Substitutions in a minibinder against methylated-DNA--protein-cysteine methyltransferase

The binder covers a surface of helices and loops on methylated-DNA--protein-cysteine methyltransferase, a DNA repair protein, here from Alphaproteobacteria. This surface carries two arginines, several aromatic rings and glycine-rich stretches where the backbone is accessible. All structures and binding effects described here are computed, and none is measured.

Target sequence: MSDLIRHHIETSIGPLTIELTDEALTLLEFGAQGEAMPGTPPRGLGAETARQIEAYFAGKLKQFDLPLRAEGTPFRQKVWQALRDVPYGQTRSYGDIAREVDSAPRAVGGACGANPIAIVVPCHRIVGAGGWIGGFSGGDGCATKNILLEHETAQQRLAV

Starting binder, 83 residues: HRLSREEAVERALELLAAGLGPIKTEDDREEVEDFLRRAFRRIRRDPEAGRREVFEYLGRPGEPSEERIRAFFEELLELAAQL

The two are predicted to dock like this:
């Protein structure tokens, strides 16, 4: 079994924590979670992950290209794949995703909350019916979700 | 007379389906069962943490109404007291 490596990445919304093996990104969380070796720069996949995250927040990357390993039930895996298909700057409802995966909105909501790789698997792009923002388990909750959505919407307008 | 955890989850599933909408798929059932086990564990340790778990999970899509979710949470408290 490959050892997990943890890094903290500074961003405009504060520190993020990533965990990865040599082969795949397995976790992205908000905040400086757990221990990372102080002063140890990311290497390999860790460096590439950090580069893409920095580019995302700089408005220069709209689609992540990283190998992912998110552990979860087959249903959760199906939902997370459907999330990855939601384009940058767009949103879908929990009902939209539920129809795609032949399930119910509350089950999709549960899978979204269980997403281990925030931002890269874009659960922030899923909102409730009638303009309801929905929940968000990471960072400062819905405030963080709004920041990510506003970031993507603003960059979308600039790219035209 | 005390309930087993599995009996409490099964009763909670029936109450959820009746009050908050049917469980239509096996995936929905499995997700709800996982949620209910977490909710009962949280209620046992800290009822306020349990309350947050329930409202976050069930309220995330924006329906059902907060009033219906609250009614269901009260039923979970009653079941948890019987564990």
């Amino acid at each position: 079994m490959s050892d997990l490596i943890r890094h903290h990445i500074e961003t405009s919304i504060g520190p993020l924590t990533i965990e990865l093996t040599d082969e795949a990104l397995t976790l992205l969380e908000f905040g400086a979670q757990g221990e990372a070796m102080p002063g140890t720069p990311p290497r390999g996949l860790g460096a590439e992950t950090a580069r893409q995250i920095e580019a995302y927040f700089a408005g220069k990357l709209k689609q992540f290209d990283l190998p992912l390993r998110a552990e979860g039930t087959p249903f959760r895996q199906k939902v997370w794949q459907a999330l990855r298909d939601v384009p940058y700057g767009q949103t879908r409802s929990y009902g939209d995703i539920a129809r795609e995966v032949d399930s119910a909105p509350r089950a999709v909501g549960g899978a979204c909350g269980a997403n281990p790789i925030a931002i890269v698997v874009p659960c922030h792009r899923i909102v409730g019916a009638g303009g309801w923002i929905g929940g968000f388990s990471g960072g400062d909750g819905c405030a963080t979700k709004n920041i990510l959505l506003e970031h993507e919407t603003a960059q979308q307008r600039l790219a035209v | 007379h005390r309930l087993s955890r599995e009996e409490a989850v099964e009763r909670a599933l029936e109450l959820l389906a009746a009050g908050l909408g049917p469980i239509k798929t096996e995936d929905d059932r499995e997700e709800v069962e996982d949620f209910l086990r977490r909710a009962f564990r949280r209620i046992r340790r800290d009822p306020e943490a349990g309350r947050r778990e329930v409202f976050e999970y069930l309220g995330r899509p924006g329906e059902p109404s907060e009033e219906r979710i609250r009614a269901f949470f009260e039923e979970l408290l009653e079941l948890a007291a019987q564990l």

At the start, the binder's helix 2 lies against target Phe75, Arg76 and Ala107, while helix 3 and the following loop reach target Tyr94, Pro105 and the nearby glycines. Each design is made from the best design so far and compared with it.

1. Binder loop residue Thr25 grazes target Asp102, while Ser65, in another binder loop, makes no lasting contact. Is there any binding benefit from Thr25Phe with Ser65Thr? Prediction: None, the pair is a large liability. No reliable bound structure emerges, so contacts cannot explain the loss or assign it to either substitution.

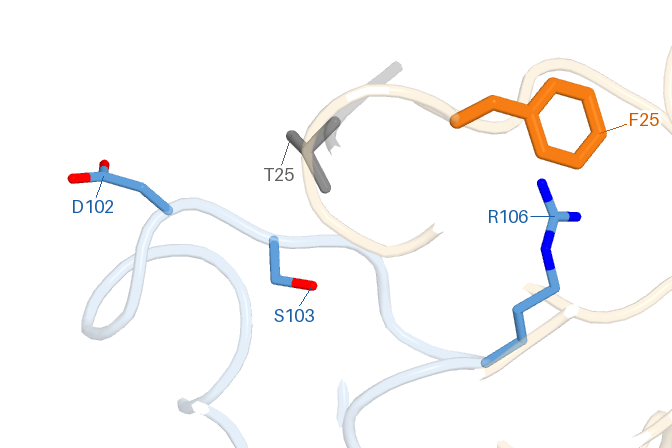
Thr25Phe laid onto the earlier pose near target Asp102, Ser103 and Arg106, with the old side chain gray, the new one orange and target residues blue. Only one of the repeated predictions is pictured each time, with dashes for its possible hydrogen bonds; some don't hold up in repeat predictions, and the text doesn't count them.

2. Does Thr25Phe alone, at that same light contact with target Asp102, improve, impair or maintain binding? Prediction: It likely impairs binding severely. The binder's placement is again uncertain. Phenylalanine is enough to harm the starting design, perhaps because the loop cannot accommodate its bulk in this setting.

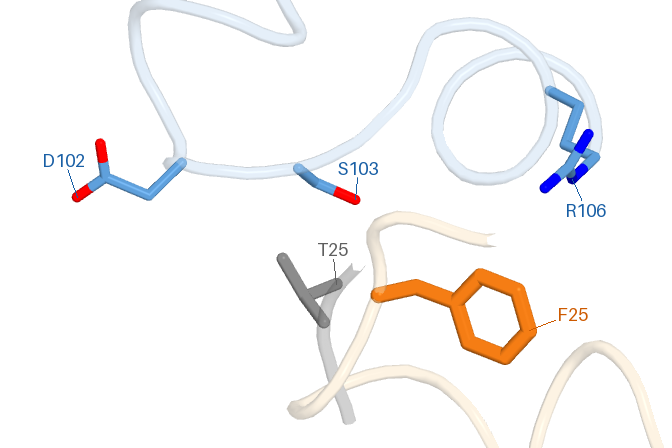
Thr25Phe laid onto the earlier pose, with target Asp102, Ser103 and Arg106.

3. Leu20, in binder helix 1, brushes target Arg106. Does the Leu20Phe variant represent an improvement in binding? Prediction: No, a regression. There is no dependable pose to inspect, though a rigid ring may fit poorly in the space that leucine occupies.

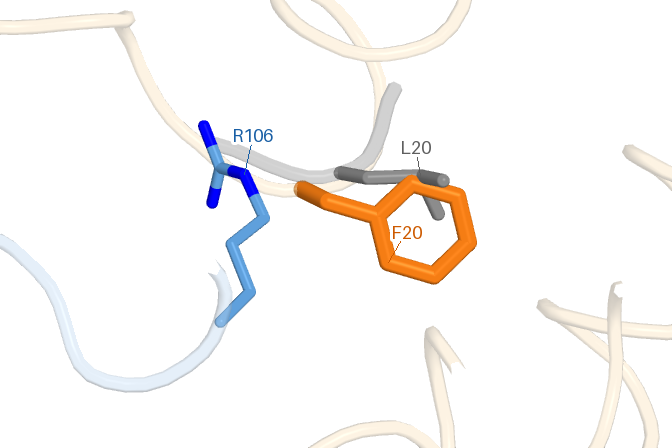
Leu20Phe beside target Arg106.

4. Leu16, in binder helix 1, lightly touches target Arg106. Binder loop residue Pro61 rests on target Tyr94 and Pro105 and shares a backbone hydrogen bond with Ala129. Does Leu16Arg with Pro61Gly confer improved recognition? Prediction: No, recognition worsens greatly, and no convincing complex emerges. Charge repulsion near target Arg106 or a looser binder loop could be responsible.

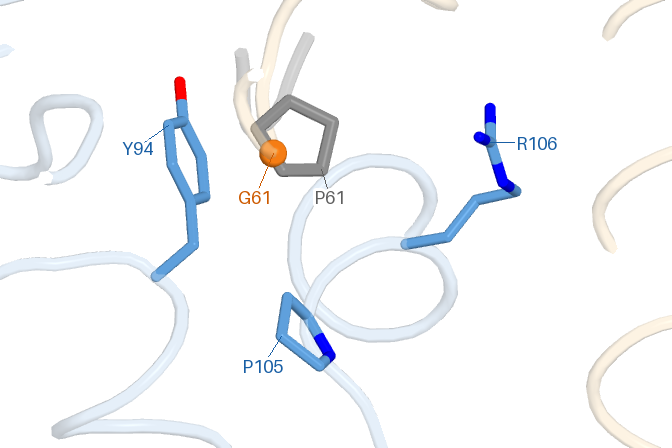
Pro61Gly with target Tyr94, Pro105 and Arg106.

5. Asp28, in binder helix 2, sits against target Ala107, while binder Glu75, in helix 4, has no stable contact. Does Asp28Glu with Glu75Gln do anything to binding? Prediction: Yes, the pair strengthens it, and both are carried forward. Glu28 lies against target Ala104 and Arg106 and forms a salt bridge with that arginine. Its extra methylene plausibly brings the acid within reach, although Glu75Gln may also contribute.

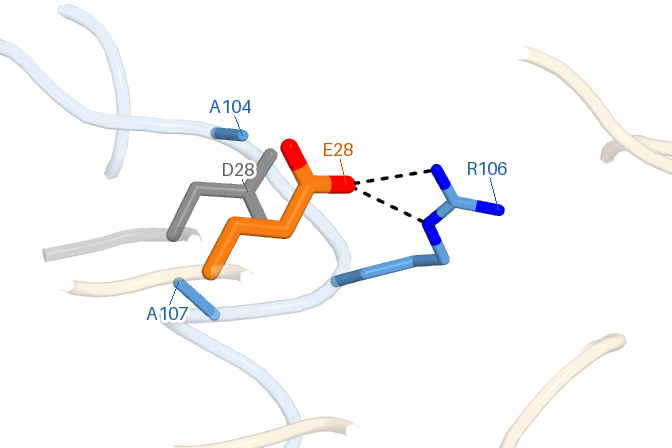
Asp28Glu with target Ala104, Arg106 and Ala107.

6. In the best design so far, binder Pro61 leans on target Pro105. Is there any binding benefit from Pro61Thr? Prediction: Yes, an expected benefit, and the substitution is kept. Thr61 contacts both target Tyr94 and Pro105, and neighboring binder Arg60 gains packing and a backbone hydrogen bond with target Gly135, though binder Glu31 and Tyr57 lose some contact. Removing the proline ring may let the backbone settle closer to the target.

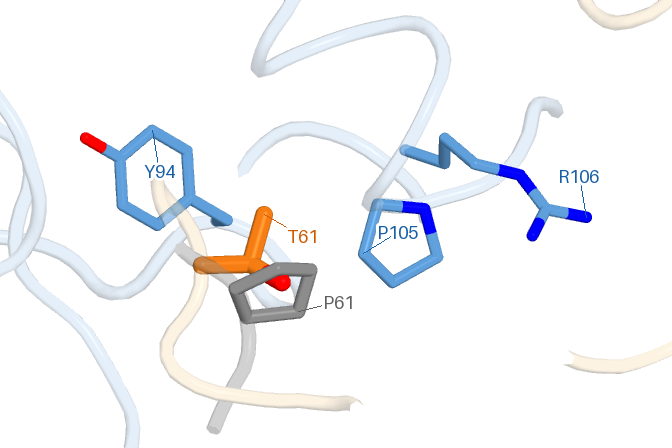
Pro61Thr with target Tyr94, Pro105 and Arg106.

7. Arg60, in binder helix 3, nestles against target Tyr94, Gly109 and Gly135, hydrogen bonding to both glycine backbones and to Ser137. Does Arg60Gly improve, impair or maintain binding? Prediction: It likely impairs it. Gly60 only skims target Tyr94, Gly128, Trp132 and Gly134. A long side chain with hydrogen bond donors appears to suit this exposed backbone, which glycine cannot reach in the same way.

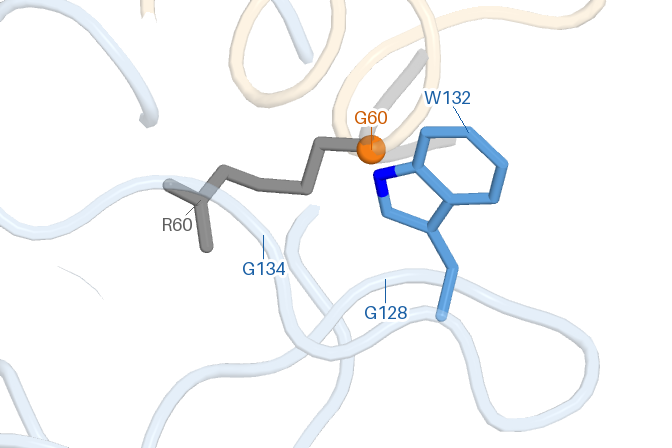
Arg60Gly, with the old binder laid onto the new pose, near target Gly128, Trp132 and Gly134.

8. Glu31, in binder helix 2, contacts target Phe75, Arg76 and Ala107 and forms a salt bridge with Arg76. Does Glu31Gln represent an improvement in binding? Prediction: No, a large regression. Gln31 keeps the packing, but a hydrogen bond replaces the salt bridge, and binder Arg60 loses its hydrogen bonds to target Gly135 and Ser137. Since glutamine and glutamate are nearly the same size, the missing charge is the likely cause.

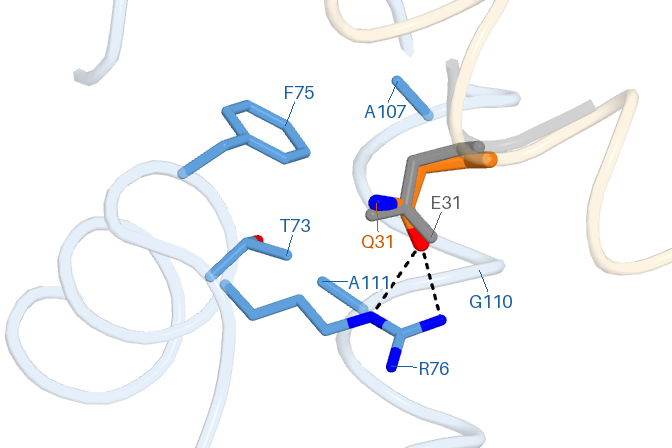
Glu31Gln with target Thr73, Phe75, Arg76, Ala107, Gly110 and Ala111.

9. Binder Arg60 hydrogen bonds to target Gly109, Gly135 and Ser137, while binder Thr61 rests on target Tyr94 and Pro105. Does Arg60Gly with Thr61Asp confer improved recognition? Prediction: No, recognition worsens sharply. Gly60 just reaches target Trp132, and Asp61 lies against target Ala129 instead of the former partners. The loss exceeds that from Arg60Gly alone, suggesting that threonine's packing matters too.

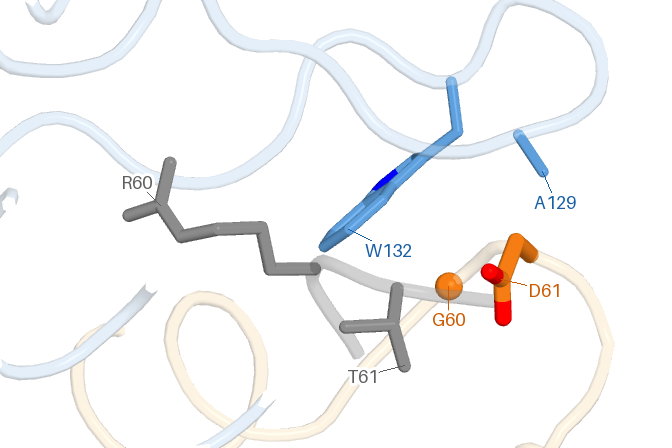
Arg60Gly and Thr61Asp, with the old binder laid onto the new pose, near target Ala129 and Trp132.

10. The backbone of binder Leu20 now hydrogen bonds to target Arg106, and binder Arg60 lies against target Tyr94, Gly109 and Gly135. Does Leu20Ser with Arg60Gln affect binding at all? Prediction: Yes, the pair weakens it. Ser20 loses the backbone bond. Gln60 keeps contact with target Tyr94 and the bond to Gly109, but lacks those to Gly135 and Ser137. Either substitution could account for the decline.

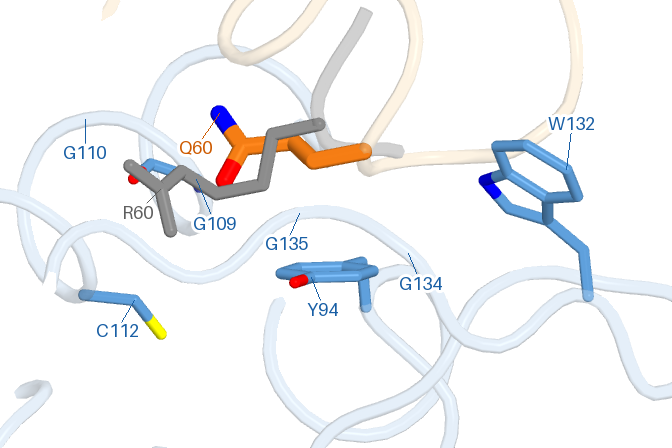
Arg60Gln among target residues including Tyr94, Gly109, Gly134 and Gly135.

11. Binder Leu20 and nearby loop residue Pro22 both offer backbone hydrogen bonds to target Arg106. Is there any binding benefit from Leu20Val with Pro22Tyr? Prediction: None, they are a major liability. Both new residues make only glancing contact with that arginine. Valine's branching near the backbone or tyrosine's bulk may reshape the turn and misalign its carbonyls.

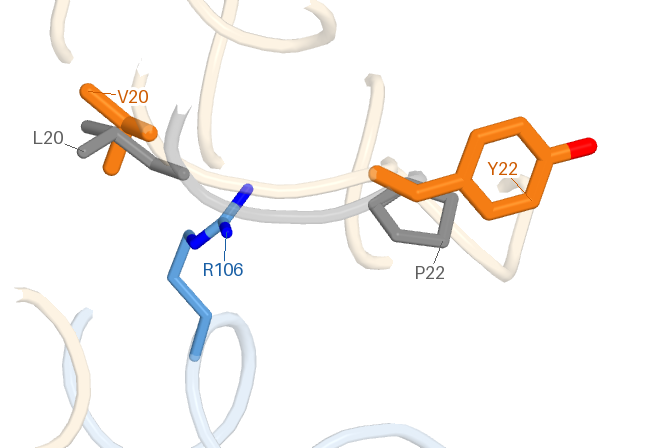
Pro22Tyr and Leu20Val beside target Arg106.

12. Given that binder Leu20 bonds to target Arg106 through its backbone, does Leu20Ala improve, impair or maintain binding? Prediction: It likely impairs it. Ala20 loses the bond and scarcely meets the arginine. Leucine's side chain probably helps position the backbone, which would fit the poor showing of designs with either larger or smaller residues here.

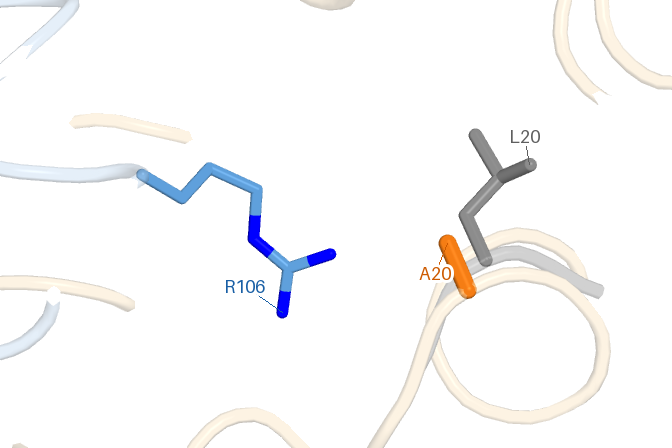
Leu20Ala beside target Arg106.

13. Binder Thr25 now grazes target Ser103, and binder loop residue Pro64 has no persistent contact. Does Thr25Phe with Pro64Asn represent an improvement in binding? Prediction: Yes, an improvement, and both are carried forward. Phe25 spreads over target Asp102, Ser103 and Ala104. Asn64 finds no steady partner, but binder Glu63 now meets target Pro105, and binder Asp27 hydrogen bonds to target Ser103. The same phenylalanine is harmful in the starting design, so its effect seems to depend on context: Asn64 or the substitutions already kept may allow the ring to fit.

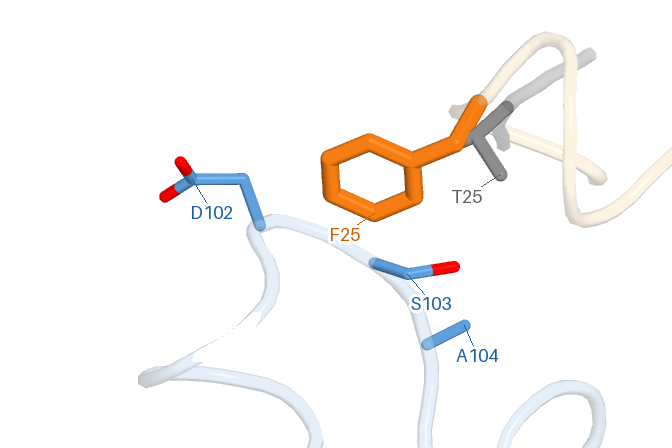
Thr25Phe with target Asp102, Ser103 and Ala104.

14. Binder Pro22 accepts a backbone hydrogen bond from target Arg106. Does Pro22Ala confer improved recognition? Prediction: No, recognition is essentially unaffected, and proline stays. Ala22 makes the same bond, suggesting that the carbonyl can hold its position without the proline ring.

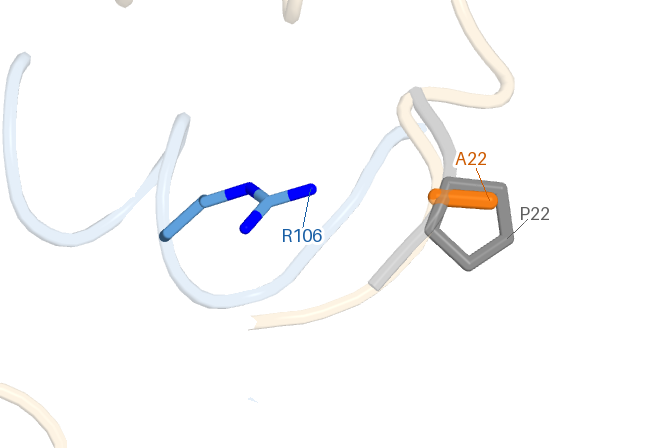
Pro22Ala beside target Arg106.

15. In binder helix 2, Glu28 contacts target Ala104 and Ala107 and forms a salt bridge with Arg106, while binder Asp34 forms one with target Arg76. Does Glu28Tyr with Asp34Ala do anything to binding? Prediction: Yes, the pair weakens it greatly, leaving no trustworthy pose. Removing an acidic partner from each target arginine is a plausible cause, though tyrosine's bulk could also interfere.

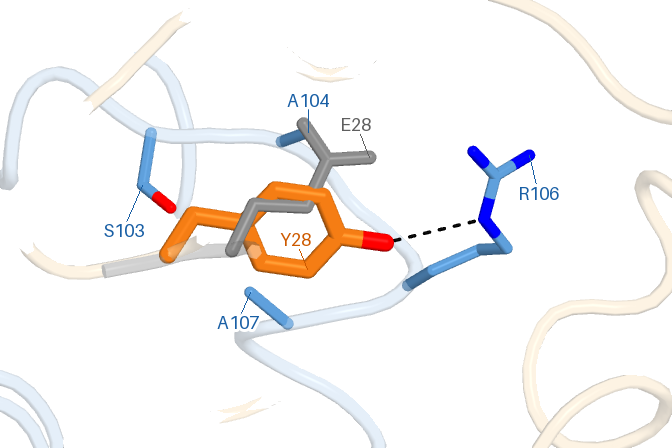
Glu28Tyr with target Ser103, Ala104, Arg106 and Ala107.

16. Binder Phe25 covers target Asp102, Ser103 and Ala104, and binder Thr61 touches target Tyr94 and Pro105. Is there any binding benefit from restoring the starting residues with Phe25Thr and Thr61Pro? Prediction: None, the pair is a liability. Thr25 only brushes target Ser103. Pro61 contacts target Pro105, Arg106 and Ala129, but binder Arg60 loses its hold on target Gly135. This mirrors design 6, although the lost aromatic packing may share the responsibility.

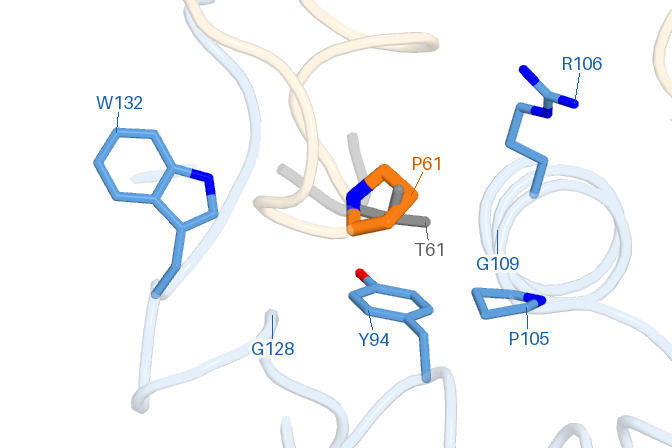
Thr61Pro with target Tyr94, Pro105, Arg106, Gly109, Gly128 and Trp132.

17. Binder Arg60 lies against target Tyr94, Gly109 and Gly135, bonding to both glycines, and binder loop residue Glu63 touches target Pro105. Does Arg60Leu with Glu63Ile improve, impair or maintain binding? Prediction: The pair likely impairs it. Leu60 keeps the packing without the hydrogen bonds, and Ile63 has no stable contact. Nonpolar bulk may be insufficient at position 60, but the two effects cannot be separated.

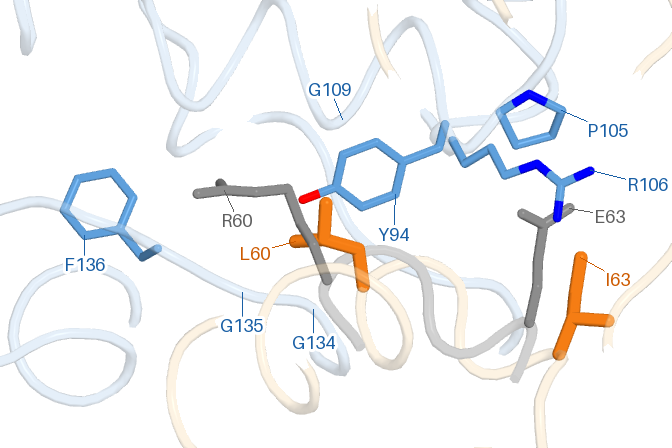
Arg60Leu and Glu63Ile among target residues including Tyr94, Pro105, Gly109 and Gly135.

Design 13 is the best overall and is predicted to bind far better than the start, with a confidently modelled interface. It carries Thr25Phe, Asp28Glu, Pro61Thr, Pro64Asn and Glu75Gln.

Final sequence: HRLSREEAVERALELLAAGLGPIKFEDEREEVEDFLRRAFRRIRRDPEAGRREVFEYLGRTGENSEERIRAFFEQLLELAAQL

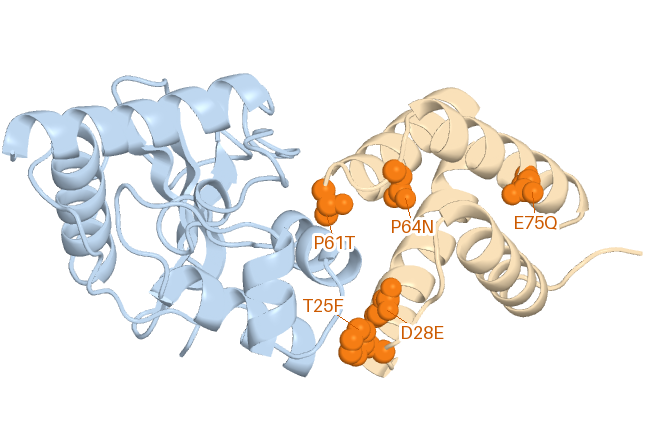
The whole final complex, with the target pale blue, the binder pale orange and side chains that differ from the start as orange spheres.

The predictions favor a binder that meets both target arginines with acids. Binder Glu31 and Asp34 pair with target Arg76, with the clearest evidence for the charge at position 31. Binder Glu28 reaches target Arg106, which also bonds to the binder backbone at positions 20 to 22. Leucine is preferred at 20, while proline or alanine serves at 22.

Near target Tyr94 and the glycines, the predictions favor binder Arg60, for its length and hydrogen bonds, followed by threonine rather than proline at 61. Phenylalanine at binder position 25 can cover the target loop from Asp102 to Ala104, but is favored only alongside the other retained substitutions. The changes to avoid are neutralizing the interface acids, shortening Arg60 or removing its polar tip, and replacing Leu20.